# Mutating a nanobody against a FAS1-like dehydratase domain

Our target was a FAS1-like dehydratase domain-containing protein from Bacillaceae: MTQLLEGRRSEVVDITVTEQMVRDYLEVIGADMEQLHIPVTMPFIFWHKLETPWLHNAGTLVHGEQAFMTHVPLSIGSTYQCHVEVKRARTKGSMQFLEHVLEVKDGDQLMCESISTIIVIGGGSK

We began with this nanobody, numbered sequentially along its chain: QVQLVESGGGLVQAGGSLRLSCAASGFNIFFLIMHWYRQAPGKEREWVAAILVMENITHYADSVKGRFTISRDNAKNTVYLQMNSLKPEDTAVYYCNVLLSGVDSDDKKYWGQGTQVTVSA

Computed backbone of the complex, before any changes:
């Protein structure tokens, strides 16, 4: 039986923000790479380091709404504790609308959040 | 196992077009930045284009801007490079590339074997 995905979360992973990671991101968004900085939108790419088994083999993934919240700016060279959680799940026909919040922390300090709606089309829930 | 396989290269006359493909396996491109690079004989490897797959944000080297288009097909886990108005200067081996977490948590660049593009005058 397919279960509701709301509340699914990844393990917490330590992610170091490296210069190479920043250069990769600045390059794709066409930003100046002579003076490295971490754009407020960059935490979105931390997804690739997080295990999200509920999205594996889940059908076709489509990106919906995207938002970012920055409370404390990130630093290049620093390591942060990151995880992602499905905060809200809705099903409509063959589509599931999954609001994911990716949190970036330094100890108890919430640094920033990436809020992504991912739409799963045609697959079953895991 | 992470694998990138380029295809679609060939011999074409100046002014012509080719479409390259980069099929990915062992990971989902949806969350990643995918790149195309090229290397001509005796020259340094040169960045060509990148795509932030989920957002469909793209950027290009000045030498190819307006002539090349990077795109993706999430269902096929594949990235493309449409190359129009080709010039002899575009002759190179074309590689796709991704920066991805390695086995020991260090980031690692993964490369395909490349596909040859030859543009004759």
């Amino acid at each position: 039986m397919t279960q509701l995905l709301e509340g699914r979360r990844s393990e917490v992973v330590d992610i170091t923000v490296t210069e190479q990671m920043v250069r990769d991101y600045l390059e794709v968004i066409g930003a100046d790479m002579e003076q490295l900085h971490i754009p407020v939108t960059m935490p979105f790419i931390f997804w690739h380091k997080l295990e999200t088994p509920w999205l594996h083999n889940a059908g076709t993934l489509v990106h919906g709404e995207q938002a970012f919240m920055t409370h404390v700016p990130l630093s290049i060279g620093s390591t942060y504790q990151c995880h992602v959680e499905v905060k809200r799940a809705r099903t409509k026909g063959s589509m599931q609308f999954l609001e994911h919040v990716l949190e970036v922390k330094d100890g108890d300090q919430l640094m920033c959040e990436s809020i992504s709606t991912i739409i799963v089309i045609g697959g079953g829930s895991k | 196992q992470v694998q990138l396989v380029e295809s679609g290269g060939g011999l074409v006359q100046a002014g012509g077009s080719l479409r390259l493909s980069c099929a990915a396996s062992g990971f989902n491109i949806f969350f990643l930045i995918m790149h195309w690079y090229r290397q001509a004989p005796g020259k340094e490897r040169e960045w060509v284009a990148a795509i932030l797959v989920m957002e469909n944000i793209t950027h290009y080297a000045d030498s190819v801007k307006g002539r090349f288009t990077i795109s993706r097909d999430n269902a096929k886990n594949t990235v493309y490079l449409q190359m129009n108005s080709l010039k002899p200067e575009d002759t190179a081996v074309y590689y796709c590339n991704v920066l991805l977490s390695g086995v020991d948590s260090d980031d690692k660049k993964y490369w395909g074997q490349g596909t040859q593009v030859t543009v004759s005058a």

All structures and binding outcomes here were computed, not measured.

## 1. L100R

The first candidate put arginine at CDR3 position 100, where leucine only grazed the target's H48. It was predicted to bind worse, so the starting design remained our baseline. The variant could not be placed reliably, and so faint an original contact offered little explanation.

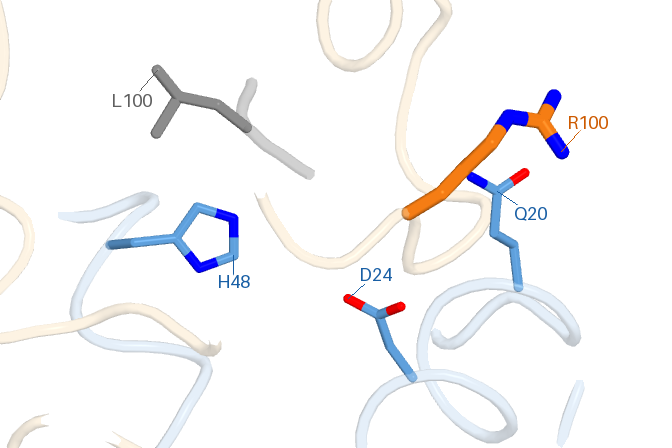
L100R laid onto the baseline pose, with the old side chain gray, the new one orange, and target Q20, D24 and H48 blue. Dashes in these pictures mark polar contacts in a single prediction; a bond that most other predictions lack is treated as absent in the text.

## 2. D107N

Further along CDR3, D107 formed a salt bridge with the target's K49. Changing it to asparagine was predicted to be deleterious, and the aspartate stayed. No dependable pose emerged, but asparagine has nearly the same shape, so the lost negative charge probably mattered.

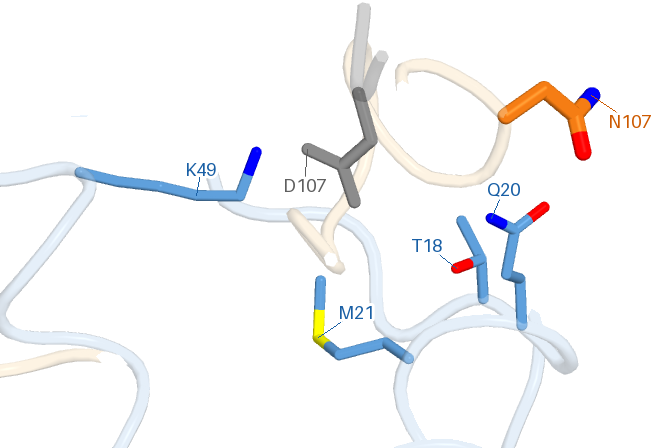
D107N laid onto the baseline pose, beside target T18, Q20, M21 and K49.

## 3. F30T

Over in CDR1, F30 rested against the target's L61, V62, H63 and I118. With threonine there, the nanobody was a far poorer predicted binder and was dropped. Its placement was uncertain, though a small, polar side chain plausibly suited this mostly hydrophobic patch badly.

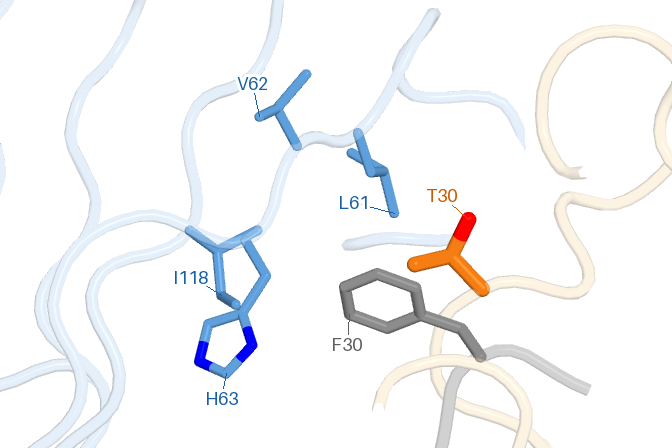
F30T beside target L61, V62, H63 and I118.

## 4. K109R

Next came a swap of one positive residue for another in CDR3, where K109 lay against the target's Q20. The arginine version was predicted to bind much more tightly and became the baseline. R109 formed a salt bridge with the target's D24. Its longer reach and broad guanidinium group likely allowed a pairing that lysine had missed.

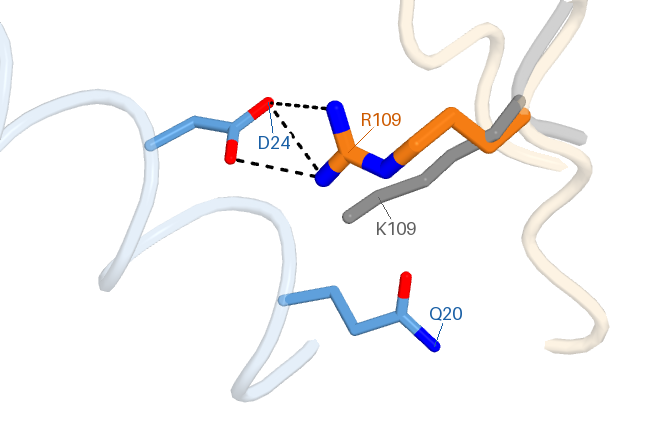
K109R with target Q20 and D24.

## 5. I51V

This candidate trimmed a carbon from I51, a CDR2 residue that just brushed the target's V28. The mutation was predicted to be neutral and was not kept. Valine made the same glancing contact, suggesting that the extra carbon contributed little.

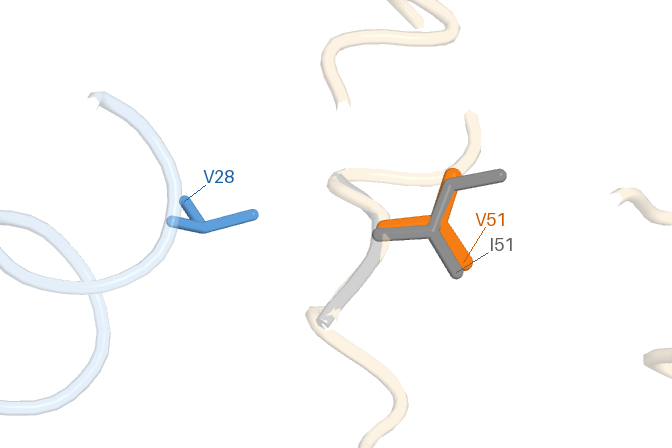
I51V near target V28.

## 6. F31R

What about arginine in place of CDR1's F31, whose ring sat against the target's W47 and H48? It was predicted to be strongly deleterious, and the baseline stood. Without a trustworthy pose, we could only infer that a flexible, charged chain was a poor substitute for aromatic packing.

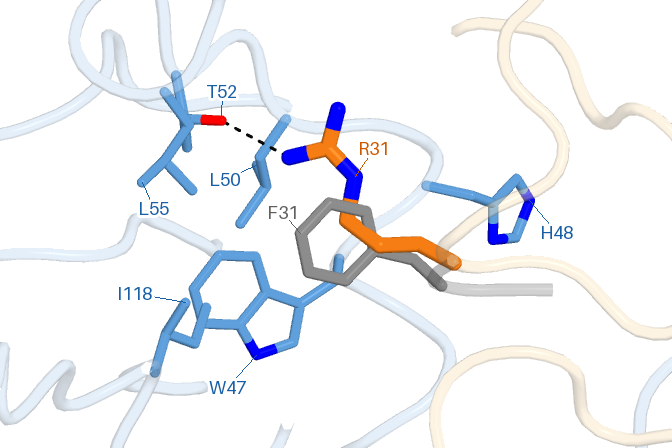
F31R among target W47, H48, L55 and I118.

## 7. L52R

Arginine was also tried in CDR2, where L52 nestled against the target's V28 and F44. This candidate was predicted to bind far more weakly and was discarded. Its contacts could not be assigned with confidence, but burying a charge between nonpolar side chains would probably have been costly.

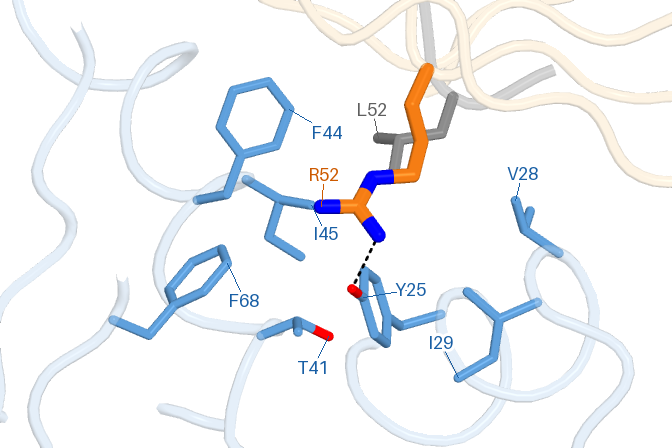
L52R surrounded by target Y25, V28, F44 and I45.

## 8. L52M

Methionine then replaced that same leucine against the target's V28 and F44. The result was a poorer predicted binder, so leucine stayed. Notice that methionine kept both contacts and added the target's Y25. Touching more residues was not enough, perhaps because a flexible, unbranched chain fitted less snugly.

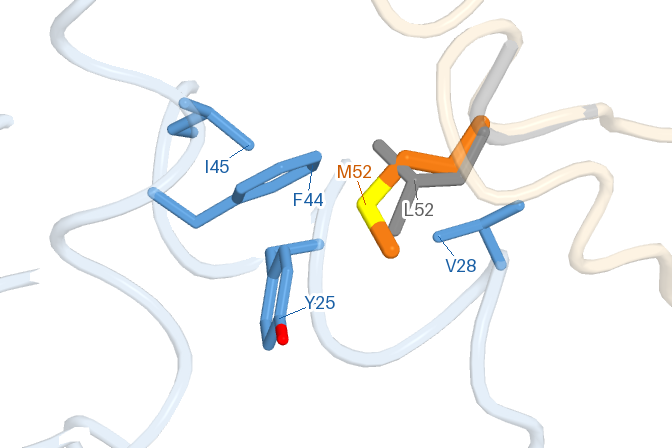
L52M with target Y25, V28, F44 and I45.

## 9. E55R

Here the charge was reversed at CDR2's E55, which leaned on the target's F44 and H63. The mutation was predicted to be beneficial and joined K109R in the baseline. Arginine touched the same residues, so the contacts alone did not explain the gain. Possibly its guanidinium suited those aromatic neighbors better than a carboxylate did.

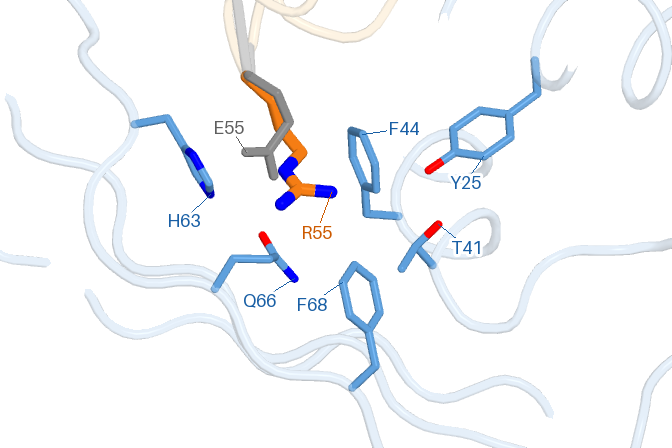
E55R near target F44, H63 and Q66.

## 10. I57T

Nearby in CDR2, I57 contacted the target's I29. With threonine substituted, predicted binding was essentially unchanged, and the baseline kept its isoleucine. Threonine preserved the contact, so a smaller branched residue apparently sufficed.

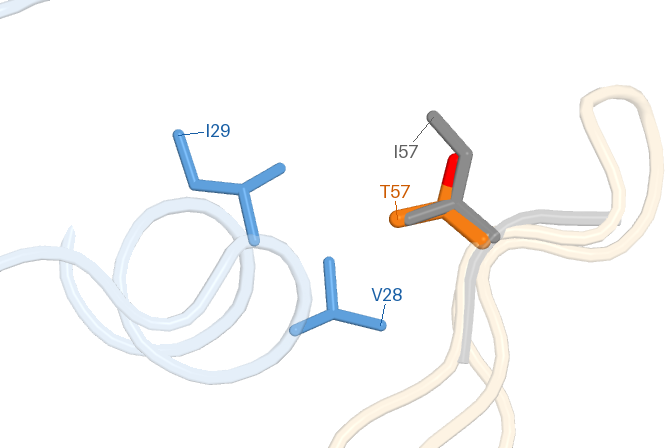
I57T beside target V28 and I29.

## 11. F30L

We returned to CDR1, with leucine replacing the phenylalanine that covered the target's L61, V62, H63 and I118. This candidate was predicted to bind better and became the baseline.

Leucine itself only skimmed L61, and the binder's N74 lost a hydrogen bond to that residue's backbone. However, the binder's F31, L52 and M54 gained packing against the target's F44, I45 and L61, respectively. A smaller but still hydrophobic residue may have let the neighboring side chains settle closer.

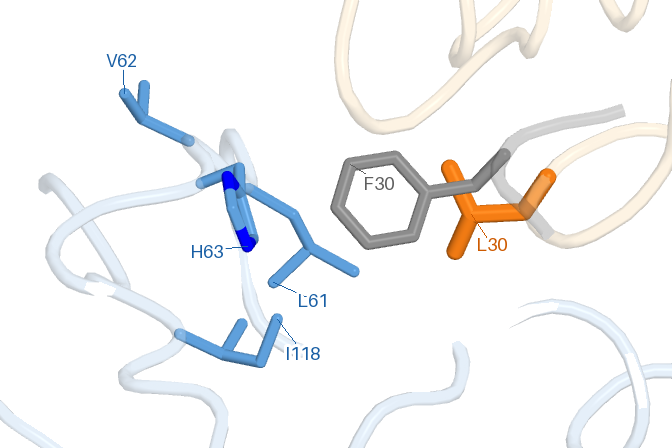
F30L beside target L61, V62, H63 and I118.

## 12. R55E

By now the binder's R55 touched the target's Q66 as well as F44 and H63. Restoring the original glutamate was predicted to be deleterious, so arginine remained. Glutamate kept F44 and H63 but missed Q66, while the binder's L52 lost its packing with the target's F44 and I45. Arginine thus seemed to help seat the surrounding loop.

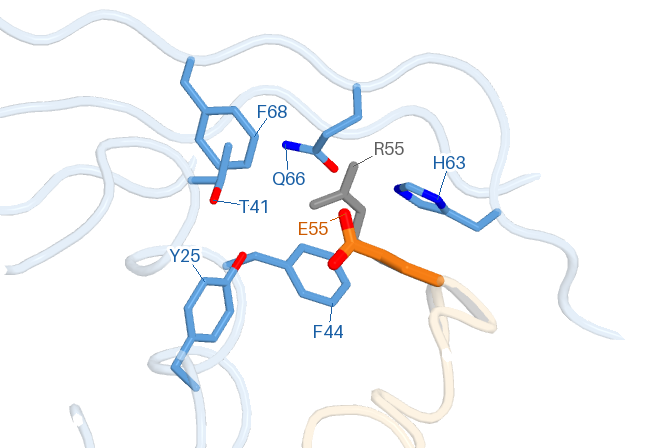
R55E near target F44, H63 and Q66.

## 13. L52V

This mutation shortened the binder's L52, then lodged against the target's V28, F44 and I45. The candidate was predicted to bind more weakly and was set aside. Valine held V28 and F44 but fell short of I45, probably underfilling the site. Elsewhere, the binder's H35 lost its hydrogen bond to target E27, and the binder's L99 traded target M21 for D24.

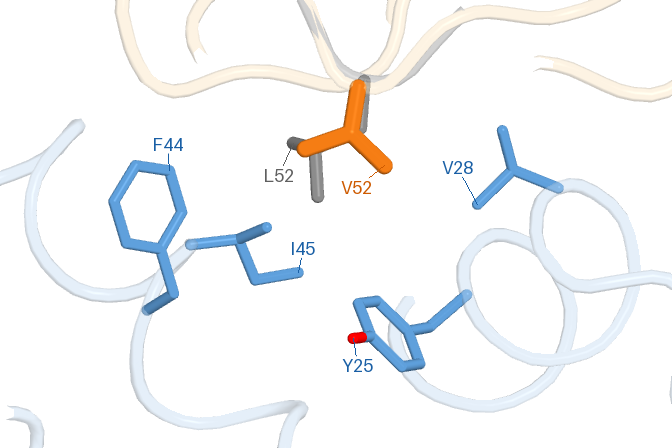
L52V with target Y25, V28, F44 and I45.

## 14. A50V

Valine next replaced CDR2's A50, whose methyl group met the target's V28. This made a much poorer predicted binder, and alanine was retained. The V28 contact survived, but hydrogen bonds from the binder's H35 to target D24 and from its S101 to target H48 disappeared. The added bulk may have wedged the surfaces apart.

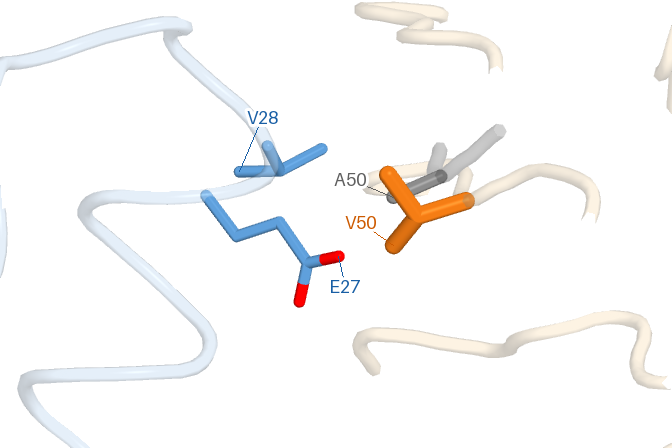
A50V beside target E27 and V28.

## 15. R55G

Glycine removed the binder's R55 side chain, which lay along the target's F44, H63 and Q66. The candidate was predicted to bind worse, leaving the baseline unchanged. Only a faint contact with H63 remained, so lost packing was the likely cause, perhaps along with a floppier loop.

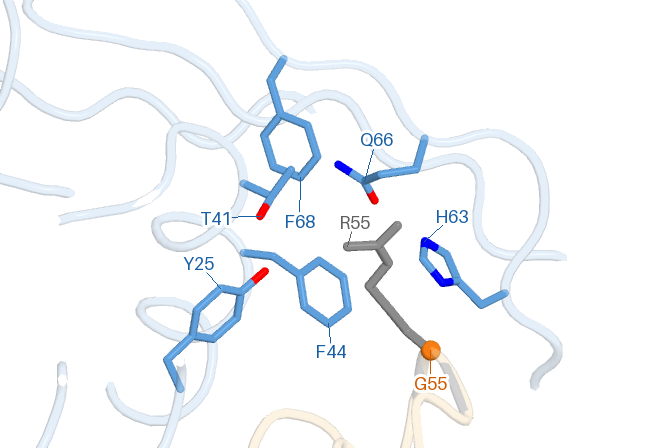
R55G near target F44, H63 and Q66.

## What this target wanted

The best design was F30L/E55R/K109R, a far better predicted binder than the start, with a confidently modelled interface: QVQLVESGGGLVQAGGSLRLSCAASGFNILFLIMHWYRQAPGKEREWVAAILVMRNITHYADSVKGRFTISRDNAKNTVYLQMNSLKPEDTAVYYCNVLLSGVDSDDKRYWGQGTQVTVSA

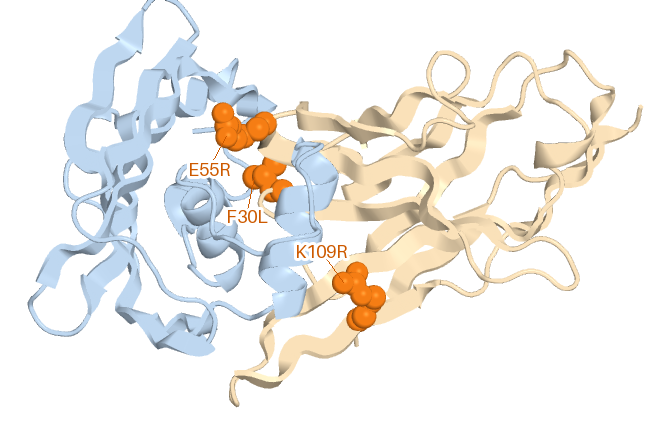
The final complex, with the target pale blue, the binder pale orange, and the F30L/E55R/K109R side chains as orange spheres.

So what should you take away? The predictions favored a closely fitted hydrophobic center. On the binder, that meant aromatic F31 against target F44, W47 and H48, leucine at 52 against target V28, F44 and I45, and a small alanine at 50. Position 30 did best with leucine, hydrophobic but less bulky than phenylalanine. The binder's I33 and M54 also packed extensively, though neither was varied.

Around that center, the predictions favored arginine at 109 to pair with target D24, arginine at 55 along target F44, H63 and Q66, and aspartate over asparagine at 107. The binder's H35 and W47, both untested, supplied hydrogen bonds to the target's acidic helix face, while positions 51 and 57 tolerated modest trimming.

The changes to avoid, by these predictions, were arginine at 31, 52 or 100, threonine at 30, extra bulk at 50, a shorter or more flexible chain at 52, and glutamate or glycine at 55.